The target was an acylphosphatase from Planctomycetota, or possibly one domain of it, with this sequence: MFAVQVRYYGRVQGVGFRATARDTARGFKLGGWVRNEPDGTVLLHAQGPESEVEAFLADLHERMSRFITREERTSVAASDKFSSRFEILR

The binder was a nanobody (VHH), which started as: QVQLQESGGGLEQAGDSLRLSCAASGLTVSYRAMGWFRQAPGKEREFVAYIRGGSGETYYTNSVKGRFTISRDNAKNTVYLQMNSLKPEDTAVYYCARGLRGYRLTSLDDVDYWGQGTQVTVSS

Backbone model:
Amino acid sequence: MFAVQVRYYGRVQGVGFRATARDTARGFKLGGWVRNEPDGTVLLHAQGPESEVEAFLADLHERMSRFITREERTSVAASDKFSSRFEILR
Amino acid sequence: QVQLQESGGGLEQAGDSLRLSCAASGLTVSYRAMGWFRQAPGKEREFVAYIRGGSGETYYTNSVKGRFTISRDNAKNTVYLQMNSLKPEDTAVYYCARGLRGYRLTSLDDVDYWGQGTQVTVSS
Repeated sequence: MFAVQVRYYGRVQGVGFRATARDTARGFKLGGWVRNEPDGTVLLHAQGPESEVEAFLADLHERMSRFITREERTSVAASDKFSSRFEILR
Repeated sequence: QVQLQESGGGLEQAGDSLRLSCAASGLTVSYRAMGWFRQAPGKEREFVAYIRGGSGETYYTNSVKGRFTISRDNAKNTVYLQMNSLKPEDTAVYYCARGLRGYRLTSLDDVDYWGQGTQVTVSS
């Protein structure tokens, strides 16, 4: 199970980022979540087959690139809780 | 500088085969739905086939099932429509389309980018 977290920097809150991530995720066989962070960044967790996760991240970047100034990607352990659904967290 | 460029259209006889190509530049074909629509003279543009982003499941309008096959070559950034057992009713301008989404491309409202179209004419 491939799992990553990505932190997005830039004008990423208040621009529909989380809604776009959730809708985009519907096109891929993956799970995870996305949330706004108090520091103004967006944190995203995606897990599933590597090809699906990579395609999802590429698609989301294309949709949101004008708002993103930097991304930080970290490999993480897969979560039991979000194995097949992509959710917006608070 | 985004472009979808169709090729391979032409004049065919009923029962013949034809392969359409759609080469993309400035956009990627692999993670959104890609598909084909067609417009016959005097008719509305209609869905023909699409291939889902990511895993690549294929979907067809009923009148072409079993005769047409959509496929995708990610390395060449190209989508194909193999058209077998052509009928005069298949006569139309065929448009390549990229969907707004990875999972659905069956209506005009689902389309992000259109190609310019290629004419397919099938005579009896």

The site comprised the target's helical residues R26, G27, S51, E52, A55, A58, D59, E62 and R63, together with loop residues F28 and K29. Numbering is sequential along each chain and follows no antibody scheme.

Nothing was measured in a lab: all structures were computed, and each effect was judged from the predicted interface. Every substitution was made in the binder, on the best design so far.

## Mutant 1: R52Q and L100Y

The binder's R52, in CDR2, hydrogen-bonded to the backbone of target R26 and G27, while the backbone of L100, in CDR3, bonded to target R63. In the prediction, R52Q with L100Y appeared detrimental to binding, and the starting design was kept.

The mutant could not be placed reliably on the target. Glutamine may have been too short to replace arginine's bonds, or tyrosine too bulky for its position.

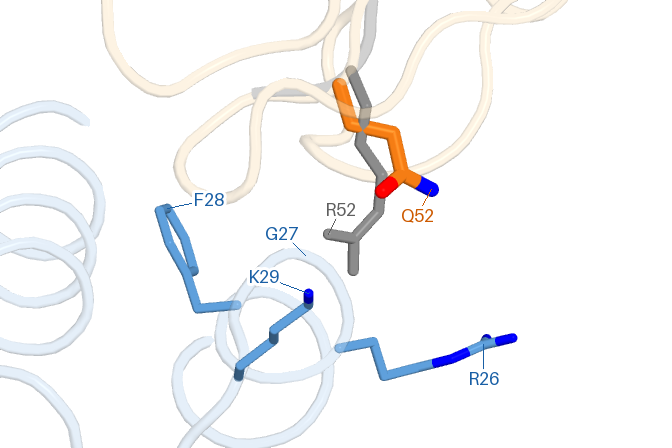
R52Q is shown with the old side chain in gray, the new one in orange, and target R26, G27, F28 and K29 in blue. Here and below, any dashes link polar atoms that lie close in one sampled model; some don't hold up in repeat predictions, and the text doesn't count them.

## Mutant 2: Y31E

Y31, in CDR1, lay against target F28, A55, A58, D59 and E62 and hydrogen-bonded to E62. With Y31E engineered in, the binder was predicted to be a far looser partner, and the substitution was dropped.

No dependable complex emerged. Glutamate probably gave up the ring's broad packing while bringing negative charge next to the target's acidic D59 and E62.

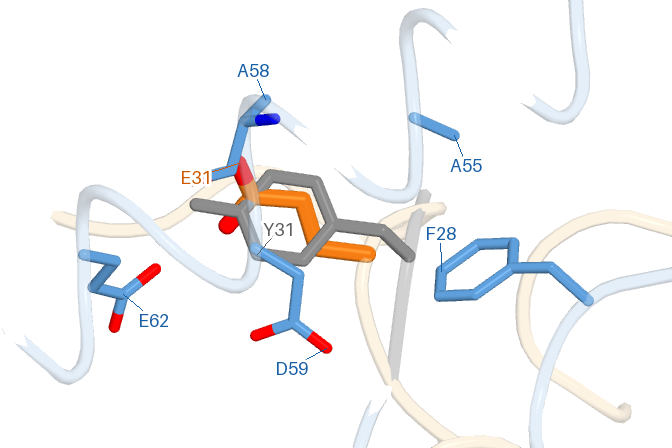
Y31E is overlaid on the earlier design's pose beside target F28, A55, A58, D59 and E62.

## Mutant 3: E57R and L100G

E57, in CDR2, formed a salt bridge with target K29, and L100 made its backbone bond to target R63. E57R with L100G yielded a binder expected to grip far less firmly than the best design so far, and neither was kept.

Its modelled position was uncertain. Arginine may have turned attraction to K29 into repulsion, and glycine may also have loosened CDR3.

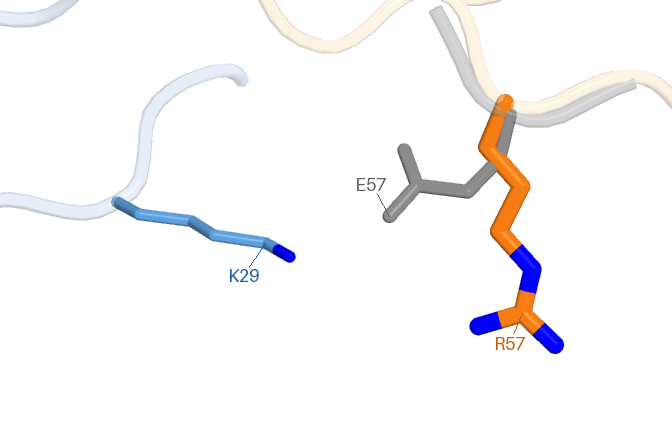
E57R is overlaid on the earlier design's pose beside target K29.

## Mutant 4: S55L and E57G

In CDR2, the backbone of S55 hydrogen-bonded to target E52, and E57 paired with target K29. S55L with E57G appeared strongly detrimental to predicted binding, so the starting design stood.

The new contacts could not be established. Glycine cannot form a salt bridge, which offered a plausible cause, although leucine could also have disturbed the loop.

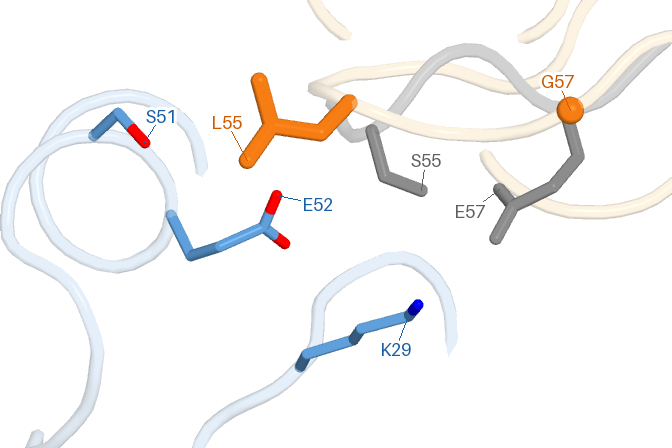
S55L and E57G are overlaid on the earlier design's pose near target K29, S51 and E52.

## Mutant 5: G54H and Y103H

G54, in CDR2, only grazed target F28 and E52. Y103, in CDR3, rested on target R26 and G27 and hydrogen-bonded to R26. Introducing G54H and Y103H made the binder a much looser partner in the prediction, and both were discarded.

No trustworthy arrangement was found. Histidine might have crowded the surface at position 54, or lacked tyrosine's reach at 103.

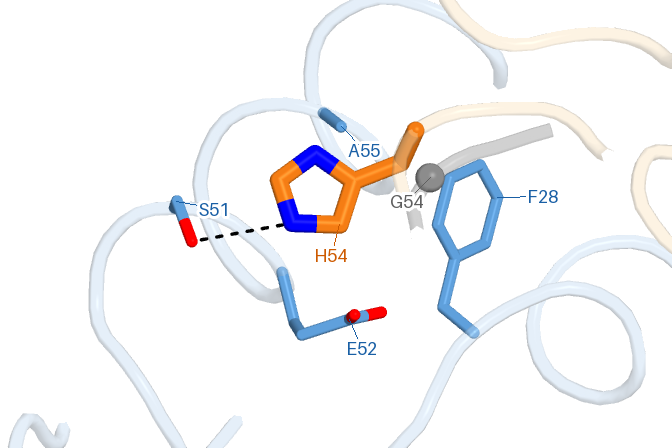
G54H is shown with target F28, S51, E52 and A55.

## Mutant 6: R52N

R52N alone replaced the arginine that bonded to the backbone of target R26 and G27. It yielded a binder predicted to grip less firmly than the best design so far, and was not adopted.

The binding geometry was unresolved. As with the earlier glutamine, a shorter, neutral amide seemed a poor stand-in for arginine, which can donate hydrogen bonds to distant backbone carbonyls.

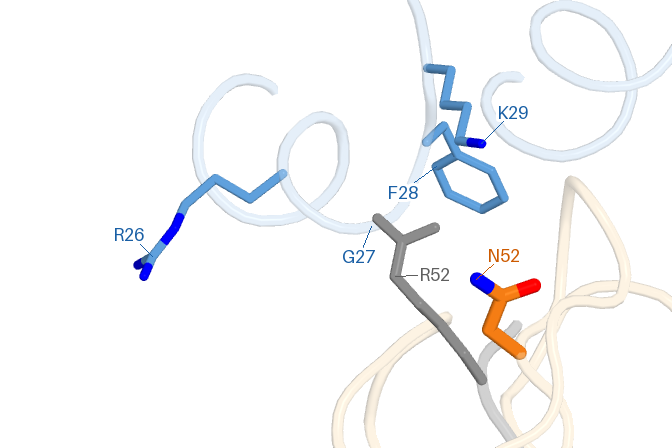
R52N is shown with target R26, G27, F28 and K29.

## Mutant 7: G54P

G54P replaced the CDR2 glycine that lightly brushed target F28 and E52. It appeared beneficial to predicted binding, and this mutant became the best design so far.

Proline nestled against target F28, E52 and A55, although the binder's S55 lost its backbone bond to E52. The compact, nonpolar ring probably filled space that glycine had left empty. Proline also restricts the backbone, which may have lowered the cost of ordering the loop.

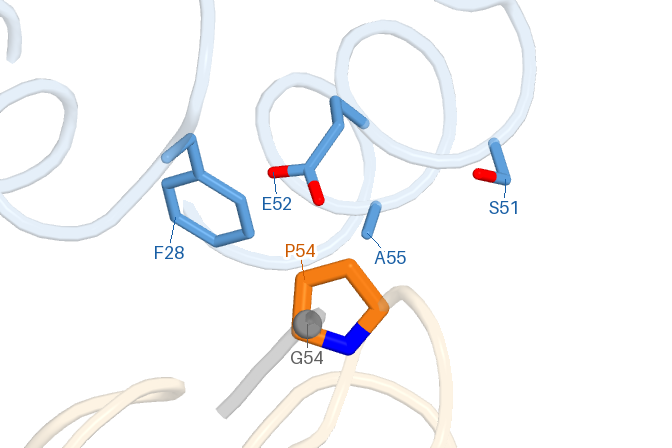
G54P is shown with target F28, S51, E52 and A55.

## Mutant 8: Y31N and R32D

In the design carrying P54, Y31 covered target A55, A58, D59 and E62 and still bonded to E62. Its neighbor R32 formed salt bridges with target D59 and E62, close to the like charge of target R63. With Y31N and R32D built in, the binder was expected to be a far looser partner, and neither was retained.

The prediction settled on no clear complex. Aspartate likely repelled the acidic patch, while asparagine offered little of tyrosine's packing surface.

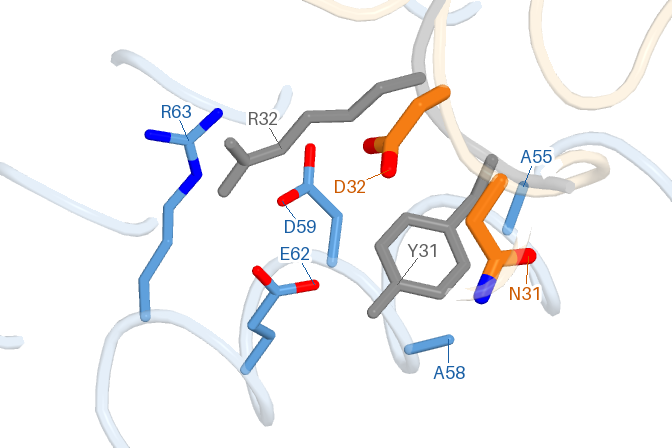
Y31N and R32D are overlaid on the earlier design's pose beside target A55, A58, D59, E62 and R63.

## Mutant 9: R98F

R98, in CDR3, formed a salt bridge with target E62. R98F yielded a binder computed to grip much less firmly than the best design so far, so arginine stayed.

The mutant had no reliable placement. The likely cost was the lost charge pairing, though an aromatic ring at the base of CDR3 might also have reshaped the loop.

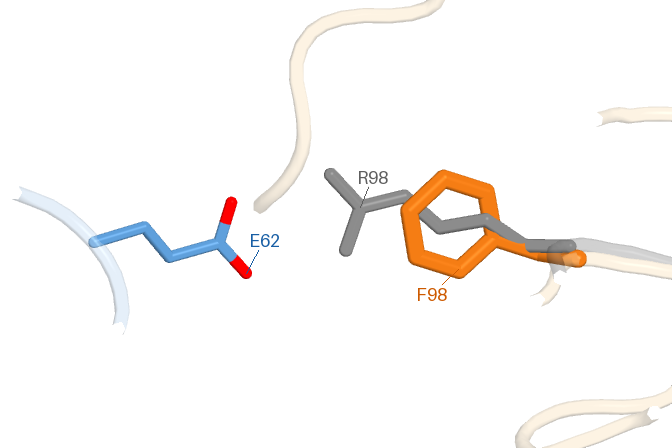
R98F is overlaid on the earlier design's pose beside target E62.

## Mutant 10: Y31N and R98N

The binder's Y31 and R98 both engaged target E62, the tyrosine by hydrogen bonding as it lay along the helix, the arginine by a salt bridge. Y31N with R98N appeared highly detrimental to modelled binding, and the pair was dropped.

No contacts could be assigned with confidence. The short, neutral asparagines probably could neither reach E62 well nor complement its charge.

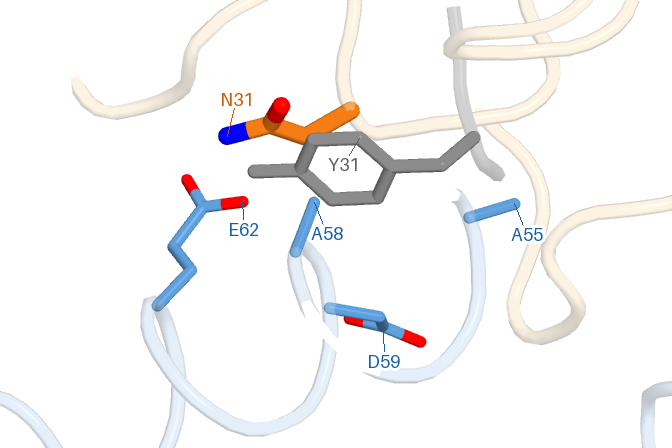
Y31N is shown with target A55, A58, D59 and E62.

## Mutant 11: Y31W

Y31W enlarged the aromatic residue that sat on target A55, A58, D59 and E62 and bonded to E62. With tryptophan there, the binder was predicted to be a far looser partner, and tyrosine was kept.

The complex was poorly defined. Aromatic character alone seemed insufficient, perhaps because this surface suited tyrosine's size and the position of its hydroxyl.

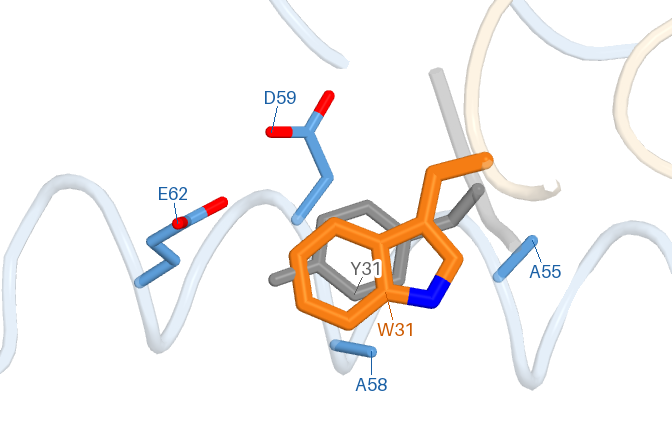
Y31W is shown with target A55, A58, D59 and E62.

## Mutant 12: Y31W and R101Q

Here Y31W replaced the same helix-packing tyrosine, alongside R101Q in CDR3. R101 had initially paired with target D23, but in the best design so far it lay near the positively charged target R63. The pair yielded a binder expected to grip less firmly than that design, and was not carried forward.

W31 packed against target F28, A55, A58 and D59 and hydrogen-bonded to E62, while Q101 only skimmed target D23 and R63. These contacts did not readily explain the loss. It was smaller than with Y31W alone, suggesting that R101Q helped here, possibly by relieving repulsion from R63.

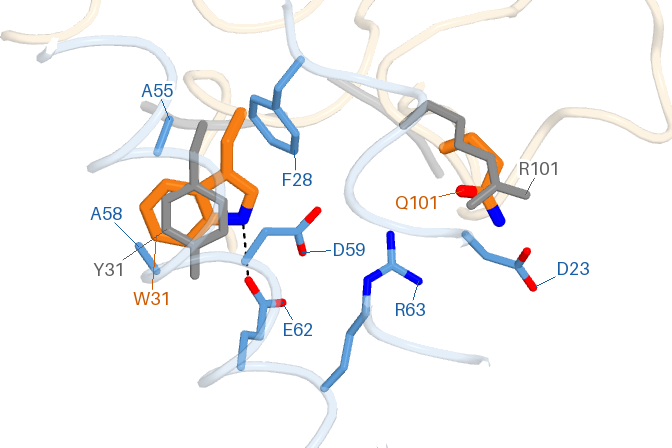
Y31W and R101Q are shown with target D23, F28, A55, A58, D59, E62 and R63.

## Mutant 13: Y31L and P54R

Y31 lay on target A55, A58, D59 and E62, and P54 on the adjoining target patch of F28, E52 and A55. Y31L with P54R appeared severely detrimental to predicted binding, and both were set aside.

The binder's position was left in doubt. Leucine lacked the hydroxyl that had bonded to E62, and a long, flexible arginine may have fitted poorly in proline's place.

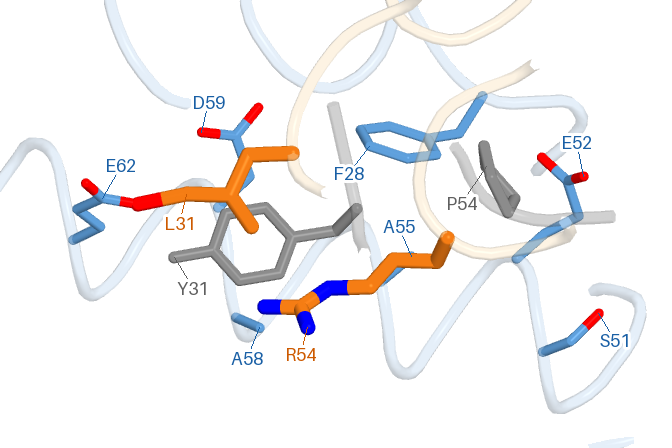
Y31L and P54R are shown with target F28, S51, E52, A55, A58, D59 and E62.

## Mutant 14: S55N and R101G

S55 made only glancing contact with target K29 and E52, while R101 sat near target R63. Engineering in S55N and R101G gave the target a tighter predicted partner. Both joined G54P in the best design so far.

N55 lightly touched target K29, S51 and E52, and G101 just reached target D59 and R63. Elsewhere, the binder's R32 gained packing against D59, and P54 gained packing and a backbone hydrogen bond with S51. Removing a like charge may have let the binder settle closer, in keeping with mutant 12, but neither substitution could be credited alone.

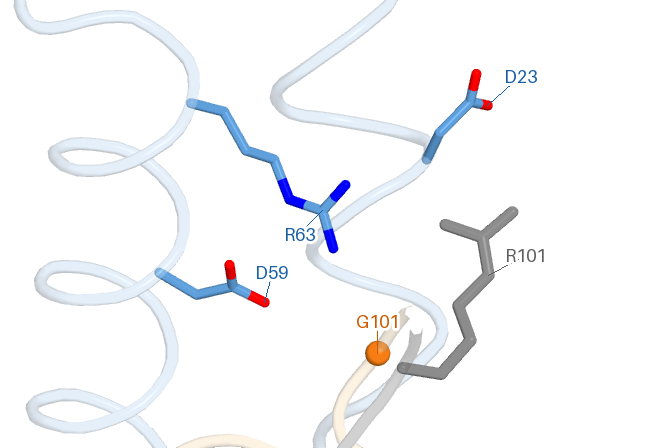
R101G is shown with target D23, D59 and R63.

## Mutant 15: Y31L and R32L

Y31 retained its helix packing and its bond to target E62, while R32 now leaned on target D59 as well as forming salt bridges with D59 and E62. Y31L with R32L yielded a binder modelled as gripping far less firmly than the best design so far, and was rejected.

No convincing binding mode emerged. Nonpolar bulk presumably could not replace hydrogen bonding and charge pairing against an acidic surface.

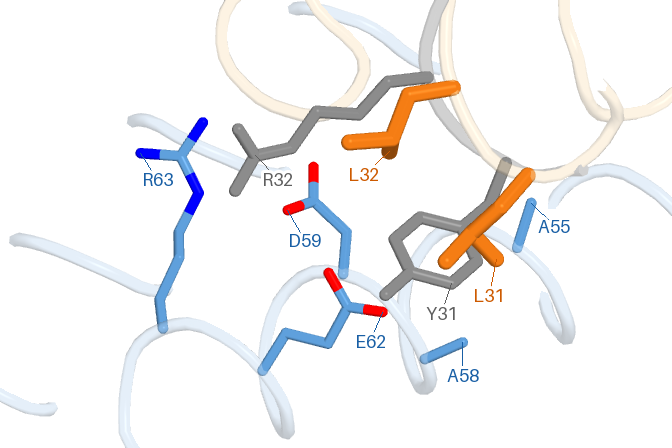
Y31L and R32L are shown with target A55, A58, D59, E62 and R63.

## Mutant 16: Y31K and R32Y

Y31K and R32Y reversed the order of the aromatic and positive residues that engaged target A55, A58, D59 and E62. The exchange appeared very detrimental to computed binding and was not kept.

The resulting contacts were uncertain. Placement seemed to matter more than overall composition, with the ring needed over the alanines and the charge beside the acids.

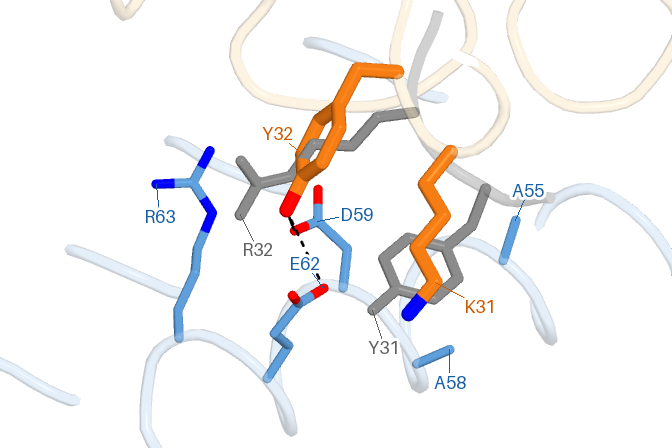
Y31K and R32Y are shown with target A55, A58, D59, E62 and R63.

## Mutant 17: T28S and Y103Q

The binder's T28, in CDR1, had no consistent target contact, and Y103 by this stage rested only on target G27. With T28S and Y103Q introduced, the binder was predicted to be a tighter partner, and both were kept.

S28 likewise made no lasting contact. Q103 preserved the packing on G27 and added a hydrogen bond between their backbones. A slimmer side chain may have let the main chains approach, though an indirect contribution from T28S could not be excluded.

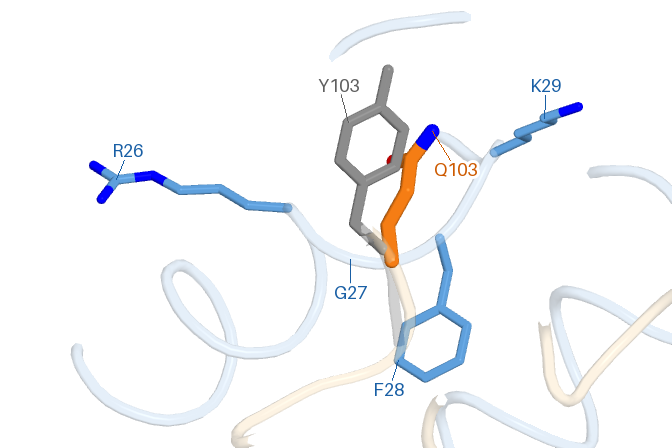
Y103Q is shown with target R26, G27, F28 and K29.

## The resulting design

The best design overall carried T28S, G54P, S55N, R101G and Y103Q. It had a confidently modelled interface and was predicted to bind far better than the starting nanobody.

Its sequence was: QVQLQESGGGLEQAGDSLRLSCAASGLSVSYRAMGWFRQAPGKEREFVAYIRGPNGETYYTNSVKGRFTISRDNAKNTVYLQMNSLKPEDTAVYYCARGLGGQRLTSLDDVDYWGQGTQVTVSS

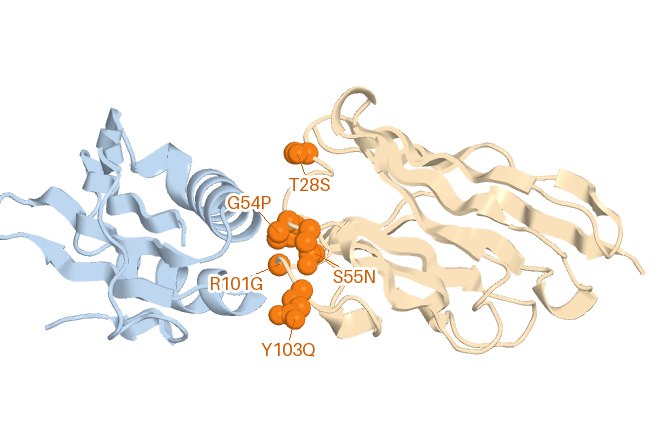
The whole final complex is shown with the target in pale blue, the binder in pale orange, and side chains that differ from the start as orange spheres.

## What this target wanted from a binder

The predictions favored tyrosine at binder position 31, lying over target A55, A58, D59 and E62 and bonding to E62. They also favored arginine at 98, paired with E62, and at 32, paired with D59 and E62. Every mutant that altered these positions lost ground, although R32 was never changed without Y31.

In CDR2, the predictions favored proline at 54 against target F28, S51, E52 and A55. They preferred arginine at 52, which in the final design bonded to the backbone of target G27 and paired with target E52, despite lying near target K29. Support for glutamate at 57, opposite K29, and leucine at 100, whose backbone bonded to target R63, came only from paired substitutions. The same caution applied to asparagine at 55, glycine at 101 and glutamine at 103.

The choices to avoid, on these predictions, were acidic residues facing target D59 and E62, smaller or larger replacements for the binder's Y31, short amides at 52, loss of the salt bridges to target E62 or K29, and probably a positive charge at 101 beside target R63.